# A minibinder for double C2-like domain-containing protein beta

Target, double C2-like domain-containing protein beta: MVNKTEDKSLEERGRIMISLKYNTQKSCLVVGIIRCAHLAAMDANGFSDPYVKTYLKPDENKKSKHKTAVKKKTLNPEFNEEFCYDIKYADLTKKTLEVTVWDYDIGKSNDFIGGVSLGINANGERLKHWFDCLKNKDKKIERWHTLTNELPGSLND

Starting binder: MEEEIREAFERFERRFRESREAVRELREMFVEFFEKFGGTKSAERLIGKAAELLVKADERRRRAQ

Computed backbone of the complex, before any changes:
Amino acid sequence: MVNKTEDKSLEERGRIMISLKYNTQKSCLVVGIIRCAHLAAMDANGFSDPYVKTYLKPDENKKSKHKTAVKKKTLNPEFNEEFCYDIKYADLTKKTLEVTVWDYDIGKSNDFIGGVSLGINANGERLKHWFDCLKNKDKKIERWHTLTNELPGSLND
Amino acid sequence: MEEEIREAFERFERRFRESREAVRELREMFVEFFEKFGGTKSAERLIGKAAELLVKADERRRRAQ
Repeated sequence: MVNKTEDKSLEERGRIMISLKYNTQKSCLVVGIIRCAHLAAMDANGFSDPYVKTYLKPDENKKSKHKTAVKKKTLNPEFNEEFCYDIKYADLTKKTLEVTVWDYDIGKSNDFIGGVSLGINANGERLKHWFDCLKNKDKKIERWHTLTNELPGSLND
Repeated sequence: MEEEIREAFERFERRFRESREAVRELREMFVEFFEKFGGTKSAERLIGKAAELLVKADERRRRAQ
């Protein structure tokens, strides 16, 4: 019943728990980055220093960028951070939430661990989570999502 | 306004019934429907139904591969 195995050589890179809530009083989308589980380890020591970036695209000059704190030496980081995006409810279908997980490395470029995008152009649970948020205003809805090796298209760092 | 909302939903539902492969078209139709009526209380129930149909269309397409 699952068709994830053959669409491309997408590799699973772990899981991430994301919460979504549309706050009608503040007219904002509240995105919670709760925690990750089983992040892929890309080096020989078996650990990473993960952090998470979010964007609400399309945006201009990466104005929608948020970042979590870095967690040290873990493949199962717990962040519990929330970010708010000022956006009218009626405009939510025009946006895609891009969530990417990175390995912080002092003195080198940070390595991409994995990503997921939520929005109306997504499929499966990523689409369903977005719609559950739209249908249930002012309710926080938490879901696990699979991270893959696919880098979101407009990310340039 | 309510008649216009109902007619838009009926077009969406008809397209859903007519084709298992129309997911992209249904997404576009949903965006237009939501953009026009998304802030309207009277449309909330039909918007919810349209979203459910789009999820079903996505599931149907994935099963047919």

All structures and outcomes here come from computational prediction, with nothing measured in an assay.

## Contacts along the second and third helices

R27A is evaluated for its effect on binding, and the predicted call is unfavorable. In the binder's second helix, R27 hydrogen bonds to target N123 and the backbone of I120 and A122, and lies against N121. The variant has no reliable pose, probably because alanine has neither the reach nor the donors to hold this target loop.

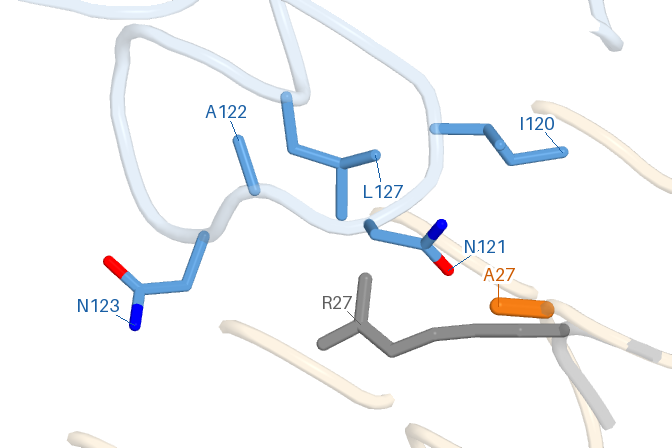
R27A near target I120, N121, A122 and N123, with the old side chain gray, the new one orange and target residues blue. In every panel, a dashed line is a polar contact in that particular model; only those that persist from model to model count as bonds in the text.

For A51R, the prediction is strongly unfavorable. A51, in the binder's third helix, rests on target F131. With arginine the complex cannot be placed with confidence, suggesting that a charged group sits poorly against this hydrophobic surface.

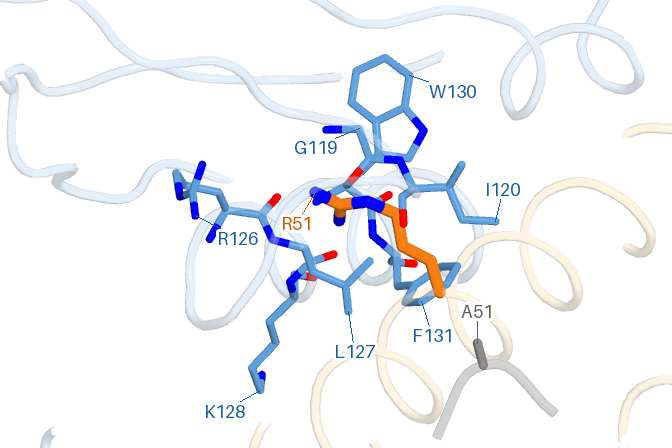
A51R overlaid on the earlier design's pose, near target I120, L127, K128 and F131.

The F34V variant is predicted to perform worse than the best design so far, still the starting sequence. Binder F34 spans target Y89, A90, T93 and L134 from the second helix. Valine yields no dependable pose, and its short, branched side chain probably cannot cover that patch.

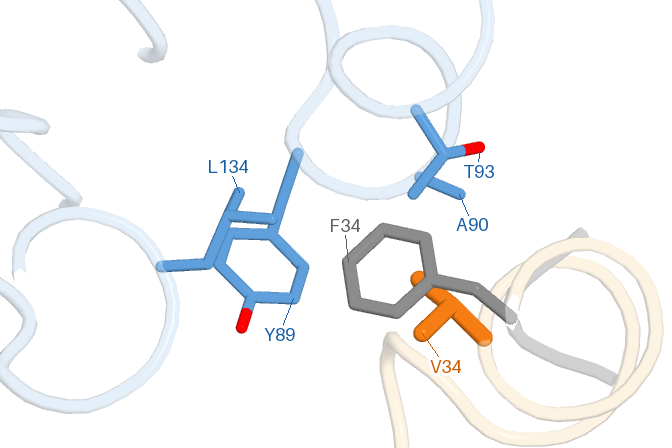
F34V beside target Y89, A90, T93 and L134.

E44Y is likely a large setback for predicted binding. Binder E44, in the third helix, forms a salt bridge with target K137, and tyrosine leaves the docking uncertain. The lost bridge need not be the cause, since an aromatic ring may itself be ill suited to this polar site.

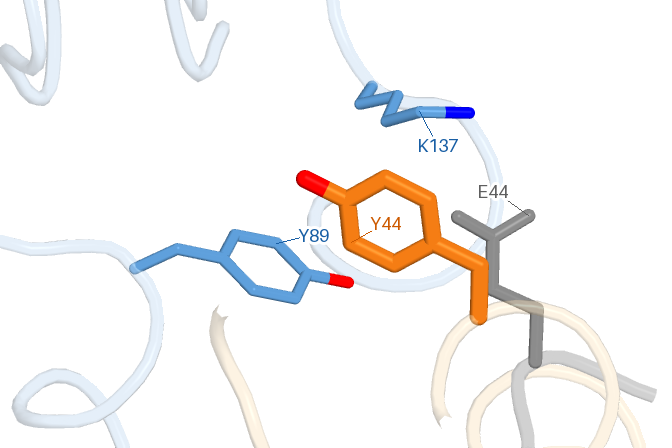
E44Y with target Y89 and K137.

For F34P+D58L, the computed call is strongly unfavorable, and no trustworthy pose emerges. Proline removes the binder's ring from the target's Y89 patch and may distort the second helix. In the third helix, leucine replaces an aspartate that contacts target N123 and L127 and hydrogen bonds to the G124 backbone. This design cannot separate the two effects.

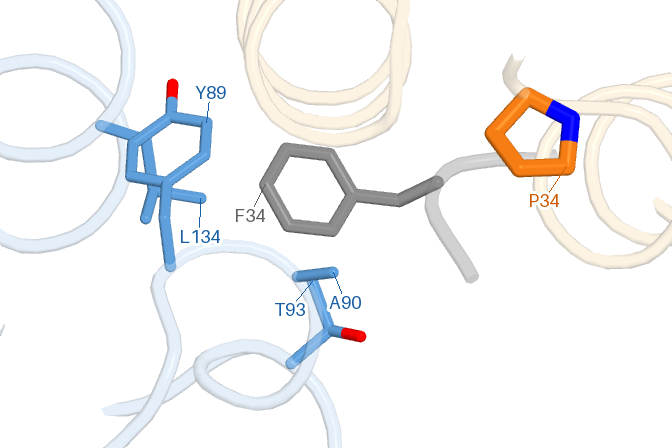
F34P overlaid on the earlier design's pose, near target Y89, A90, T93 and L134.

L54E+D58E also comes out as strongly unfavorable in the prediction, with the binder's position unresolved. Binder L54 sits against target I120 and F131, where a carboxylate would probably be costly to bury. D58E keeps its charge but adds length, which could disturb the bond to target G124. Either replacement or both may be responsible.

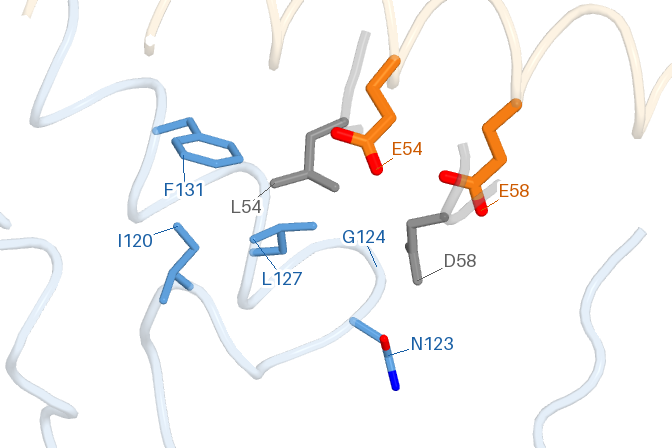
L54E+D58E overlaid on the earlier design's pose, near target I120, N123, G124, L127 and F131.

The D58K variant is predicted to outperform the starting sequence and becomes the best design so far. Lysine gives up the aspartate's contacts with target N123 and G124, stays against L127, and hydrogen bonds to the backbone of I120 and A122. Its long, amine-tipped side chain plausibly suits the loop's carbonyl oxygens.

Binder R27 yields those same backbone bonds and its bond to N123, and now leans on I120 and hydrogen bonds to N121. Farther away, binder E35 comes close to the like-charged target D91.

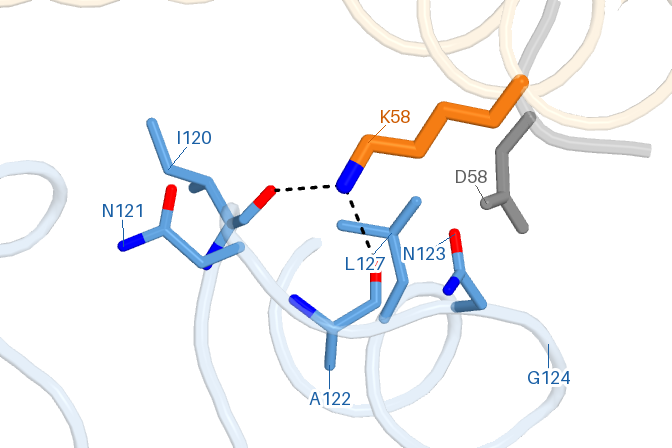
D58K with target I120, N121, A122, N123, G124 and L127.

## The patch around target Y89

F34L is likely a large setback in the prediction. Leucine keeps binder position 34 hydrophobic, yet no convincing pose replaces the one with phenylalanine against target Y89, A90, T93 and L134. Together with the valine result, this suggests that the patch needs the ring's size and flat shape.

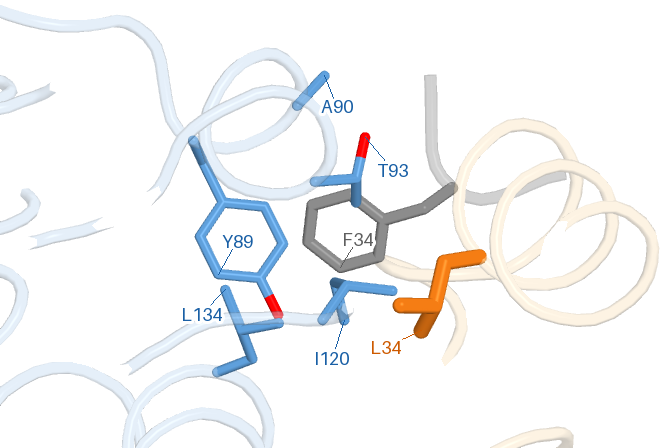
F34L among target Y89, A90, T93, I120 and L134.

G38A receives a favorable call for predicted binding and is carried forward. In the loop after the binder's second helix, G38 only grazes target Y89, whereas alanine settles against both Y89 and A90. The added methyl probably extends the nonpolar contact made by F34 and may also stiffen the loop.

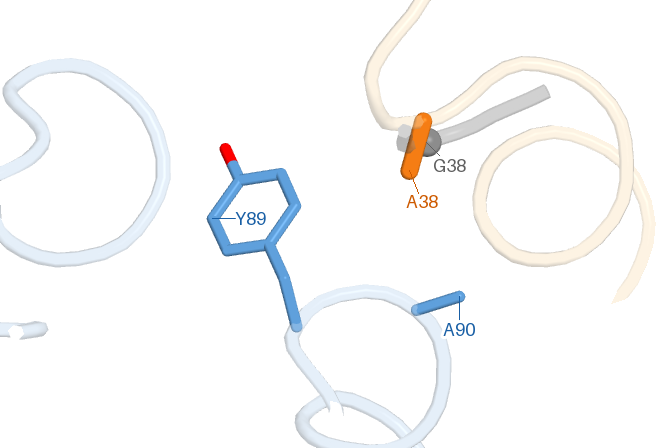
G38A next to target Y89 and A90.

## The interface rim and target F131

The computed effect of E52D is favorable, and the replacement is kept. In the best design so far, E52 of the third helix makes only faint contact with target K135, although it formed a salt bridge there at the start. Aspartate restores the bridge, perhaps because its shorter side chain holds the charge in a better position. Binder K58 meanwhile loses a hydrogen bond to the target N121 backbone.

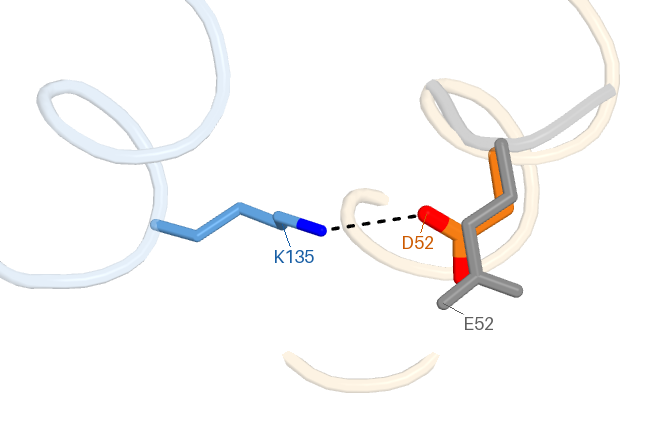
E52D beside target K135.

The G39D+K56E variant is predicted to perform better than the best design so far, and both replacements are carried forward. In the binder's loop, G39 brushes target Y89, and aspartate brushes Y89 and A90. Position 56 in the third helix has no lasting target contact as either residue, and binder E59 loses a salt bridge with target K128.

These contacts do not explain the gain. A more negative binder might suit the target's nearby lysines, but neither replacement can be credited alone.

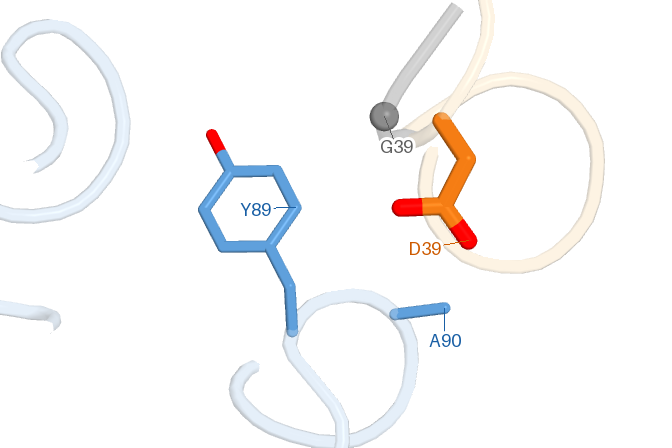
G39D near target Y89 and A90.

F30L is likely a major setback for modelled binding. From the second helix, binder F30 reaches target T93, I120 and F131, while leucine retains only F131. Binder L54 also loses I120, and V55 loses F131, so the ring appears to support the surrounding hydrophobic cluster. K58 regains its bond to the N121 backbone and E35 moves away from D91, evidently without making up the loss.

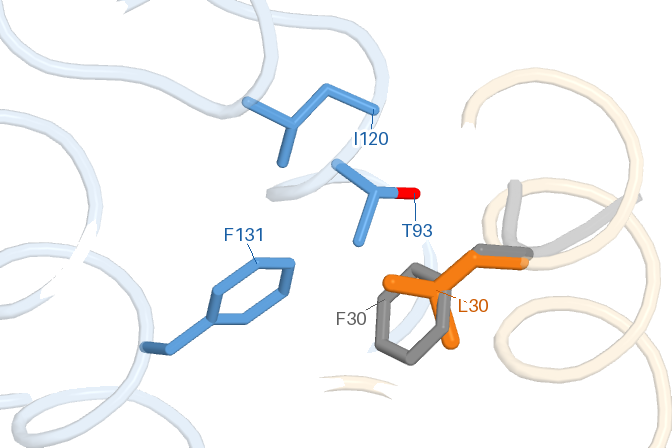
F30L with target T93, I120 and F131.

## The lysine-rich edges

For E44K, the predicted call is neutral, and the binder keeps E44. Lysine loses the salt bridge with target K137 and only skims K135, while binder V31 gains contact with target T93. Since reversing the charge is tolerated, the bridge seems dispensable, and the tyrosine result more likely reflects the kind of side chain introduced.

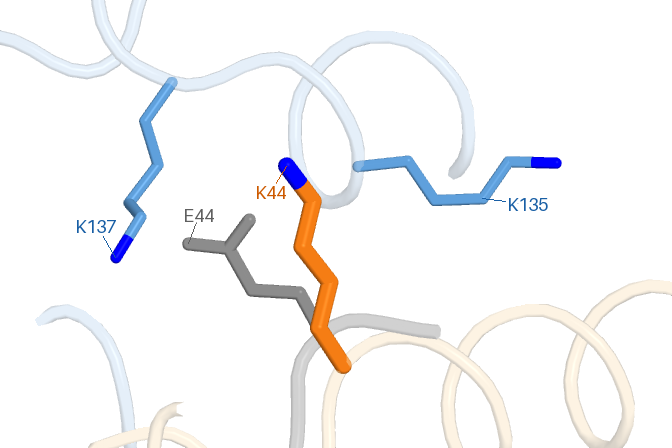
E44K near target K135 and K137.

R27M+E44I is strongly unfavorable in the prediction, leaving no well-defined complex. Methionine cannot reproduce the hydrogen bond from binder R27 to target N121, and isoleucine puts a nonpolar group where E44 pairs with K137. Both fit the earlier losses at these positions, but their shares are unknown.

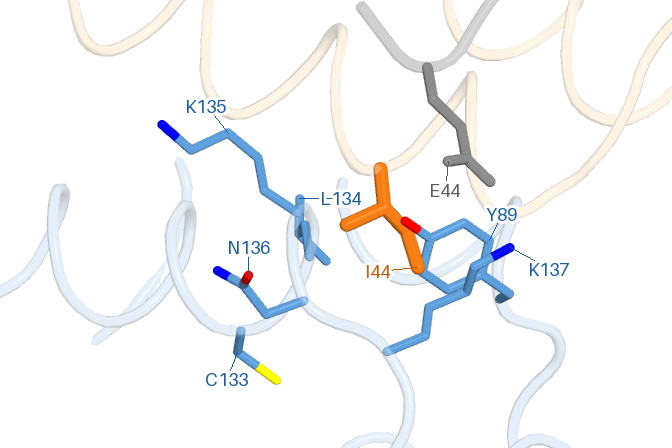
E44I overlaid on the earlier design's pose, near target Y89, L134, K135 and K137.

The E35P variant is expected to perform far worse than the best design so far. Binder E35 lies along target K94 and forms a salt bridge with it, despite the nearby negative D91. With proline the pose becomes uncertain. It removes the bridge and probably disrupts the second helix right beside F34, so the result says little about charge alone.

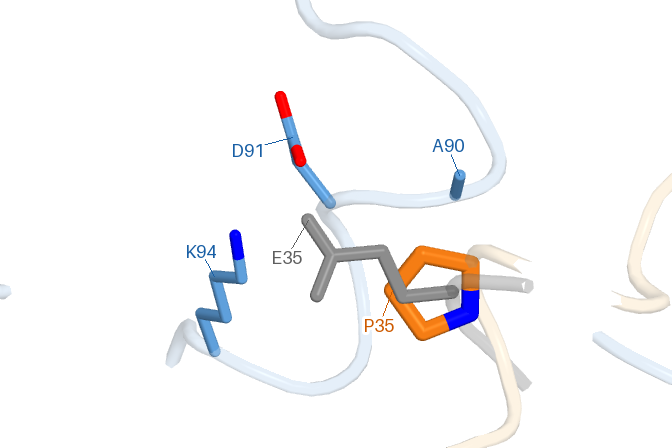
E35P beside target A90, D91 and K94.

A51M is likely an improvement in predicted binding and joins the best design so far. Where binder A51 touches only target F131, methionine reaches F131, L134 and K135. There is evidently room for a longer side chain, so arginine's poor showing here probably stems from its charged, bulky tip. Methionine is flexible and nonpolar enough to follow the surface.

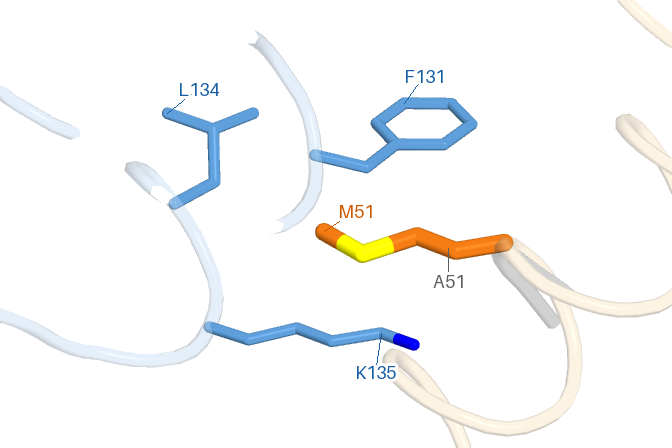
A51M against target F131, L134 and K135.

## The binder's tail and position 44

Q65S draws a neutral call in the prediction and is not kept. Neither glutamine nor serine at the binder's last position holds a steady contact with the target, which fits the unchanged outcome.

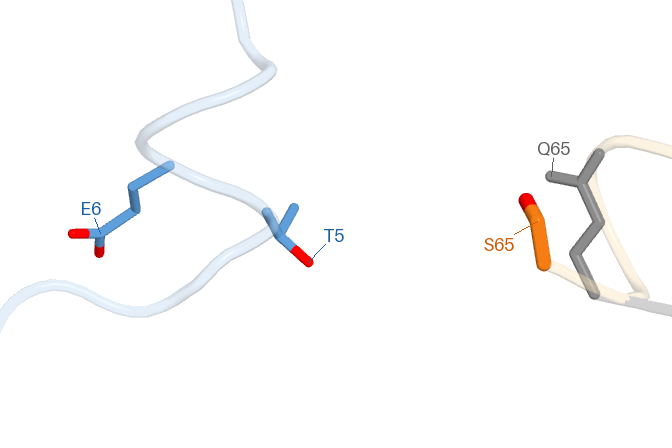
Q65S with target T5 and E6.

The modelled effect of E44F is unfavorable, so E44 stays. Phenylalanine gives up the salt bridge with target K137 and scarcely meets K135. Binder R27, K58 and R61 gain salt bridges with the target's terminal D157, but the design still falls behind. As with tyrosine, a ring seems to find little useful packing at this polar edge.

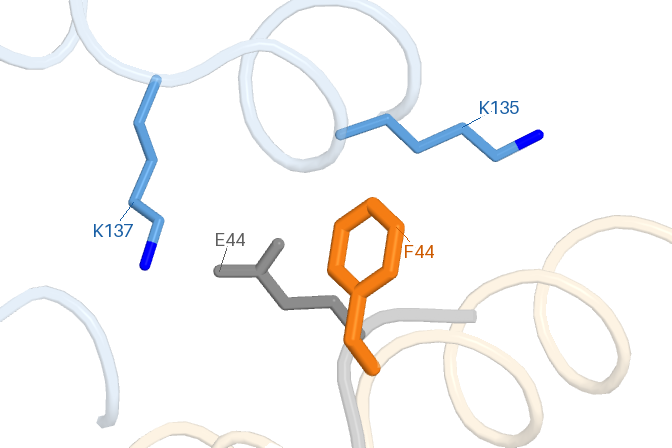
E44F near target K135 and K137.

The Q65T variant is predicted to perform on par with the best design so far and is not adopted. Threonine, like glutamine, makes no persistent target contact at the binder's tail. Binder R27 and K58 pick up salt bridges with target D157, again with no clear benefit.

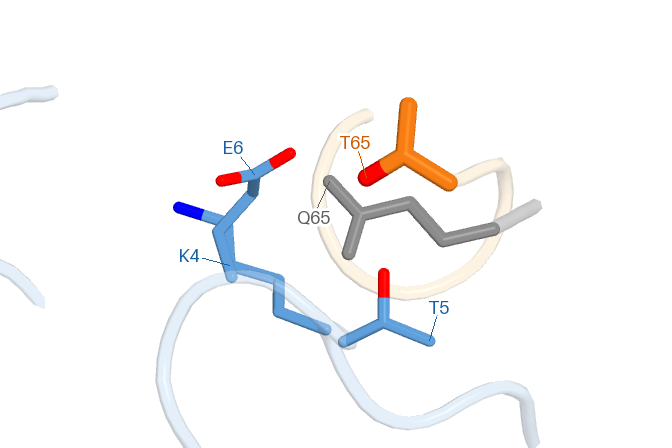
Q65T with target K4, T5 and E6.

## What the target wants from a binder

The best design overall carries G38A+G39D+A51M+E52D+K56E+D58K. It has a confidently modelled interface and is predicted to bind far better than the starting design.

Final binder: MEEEIREAFERFERRFRESREAVRELREMFVEFFEKFADTKSAERLIGKAMDLLVEAKERRRRAQ

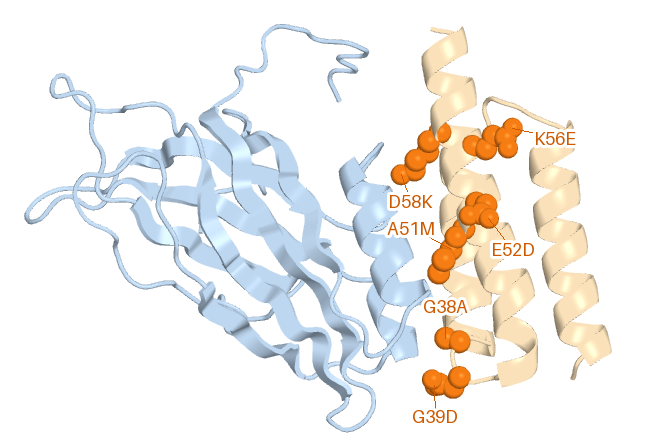
The final complex, with the target pale blue, the binder pale orange and side chains that differ from the start as orange spheres.

The predictions favor a hydrophobic center built on binder F30 and F34, which together cover target Y89, A90, T93, I120, F131 and L134. Both positions prefer phenylalanine to the smaller side chains tried. Binder V31, L54 and V55 add nonpolar contacts, though none is tested alone. Alanine at 38 and methionine at 51 extend the packing toward target A90 and L134.

At the target loop from I120 to N123, the predictions favor long hydrogen-bond donors, as in binder R27 and K58. Around the rim, binder E35, E44, D52 and E59 pair with target K94, K137, K135 and K128, respectively. Aspartate is preferred to glutamate at 52, while 44 accepts either glutamate or lysine. D39 and E56 are supported only as a pair, and position 65 is indifferent to the polar replacements tried.

The predictions argue against shrinking F30 or F34, trimming R27 to alanine, placing arginine at 51, adding an aromatic ring at 44, or putting proline in the second helix.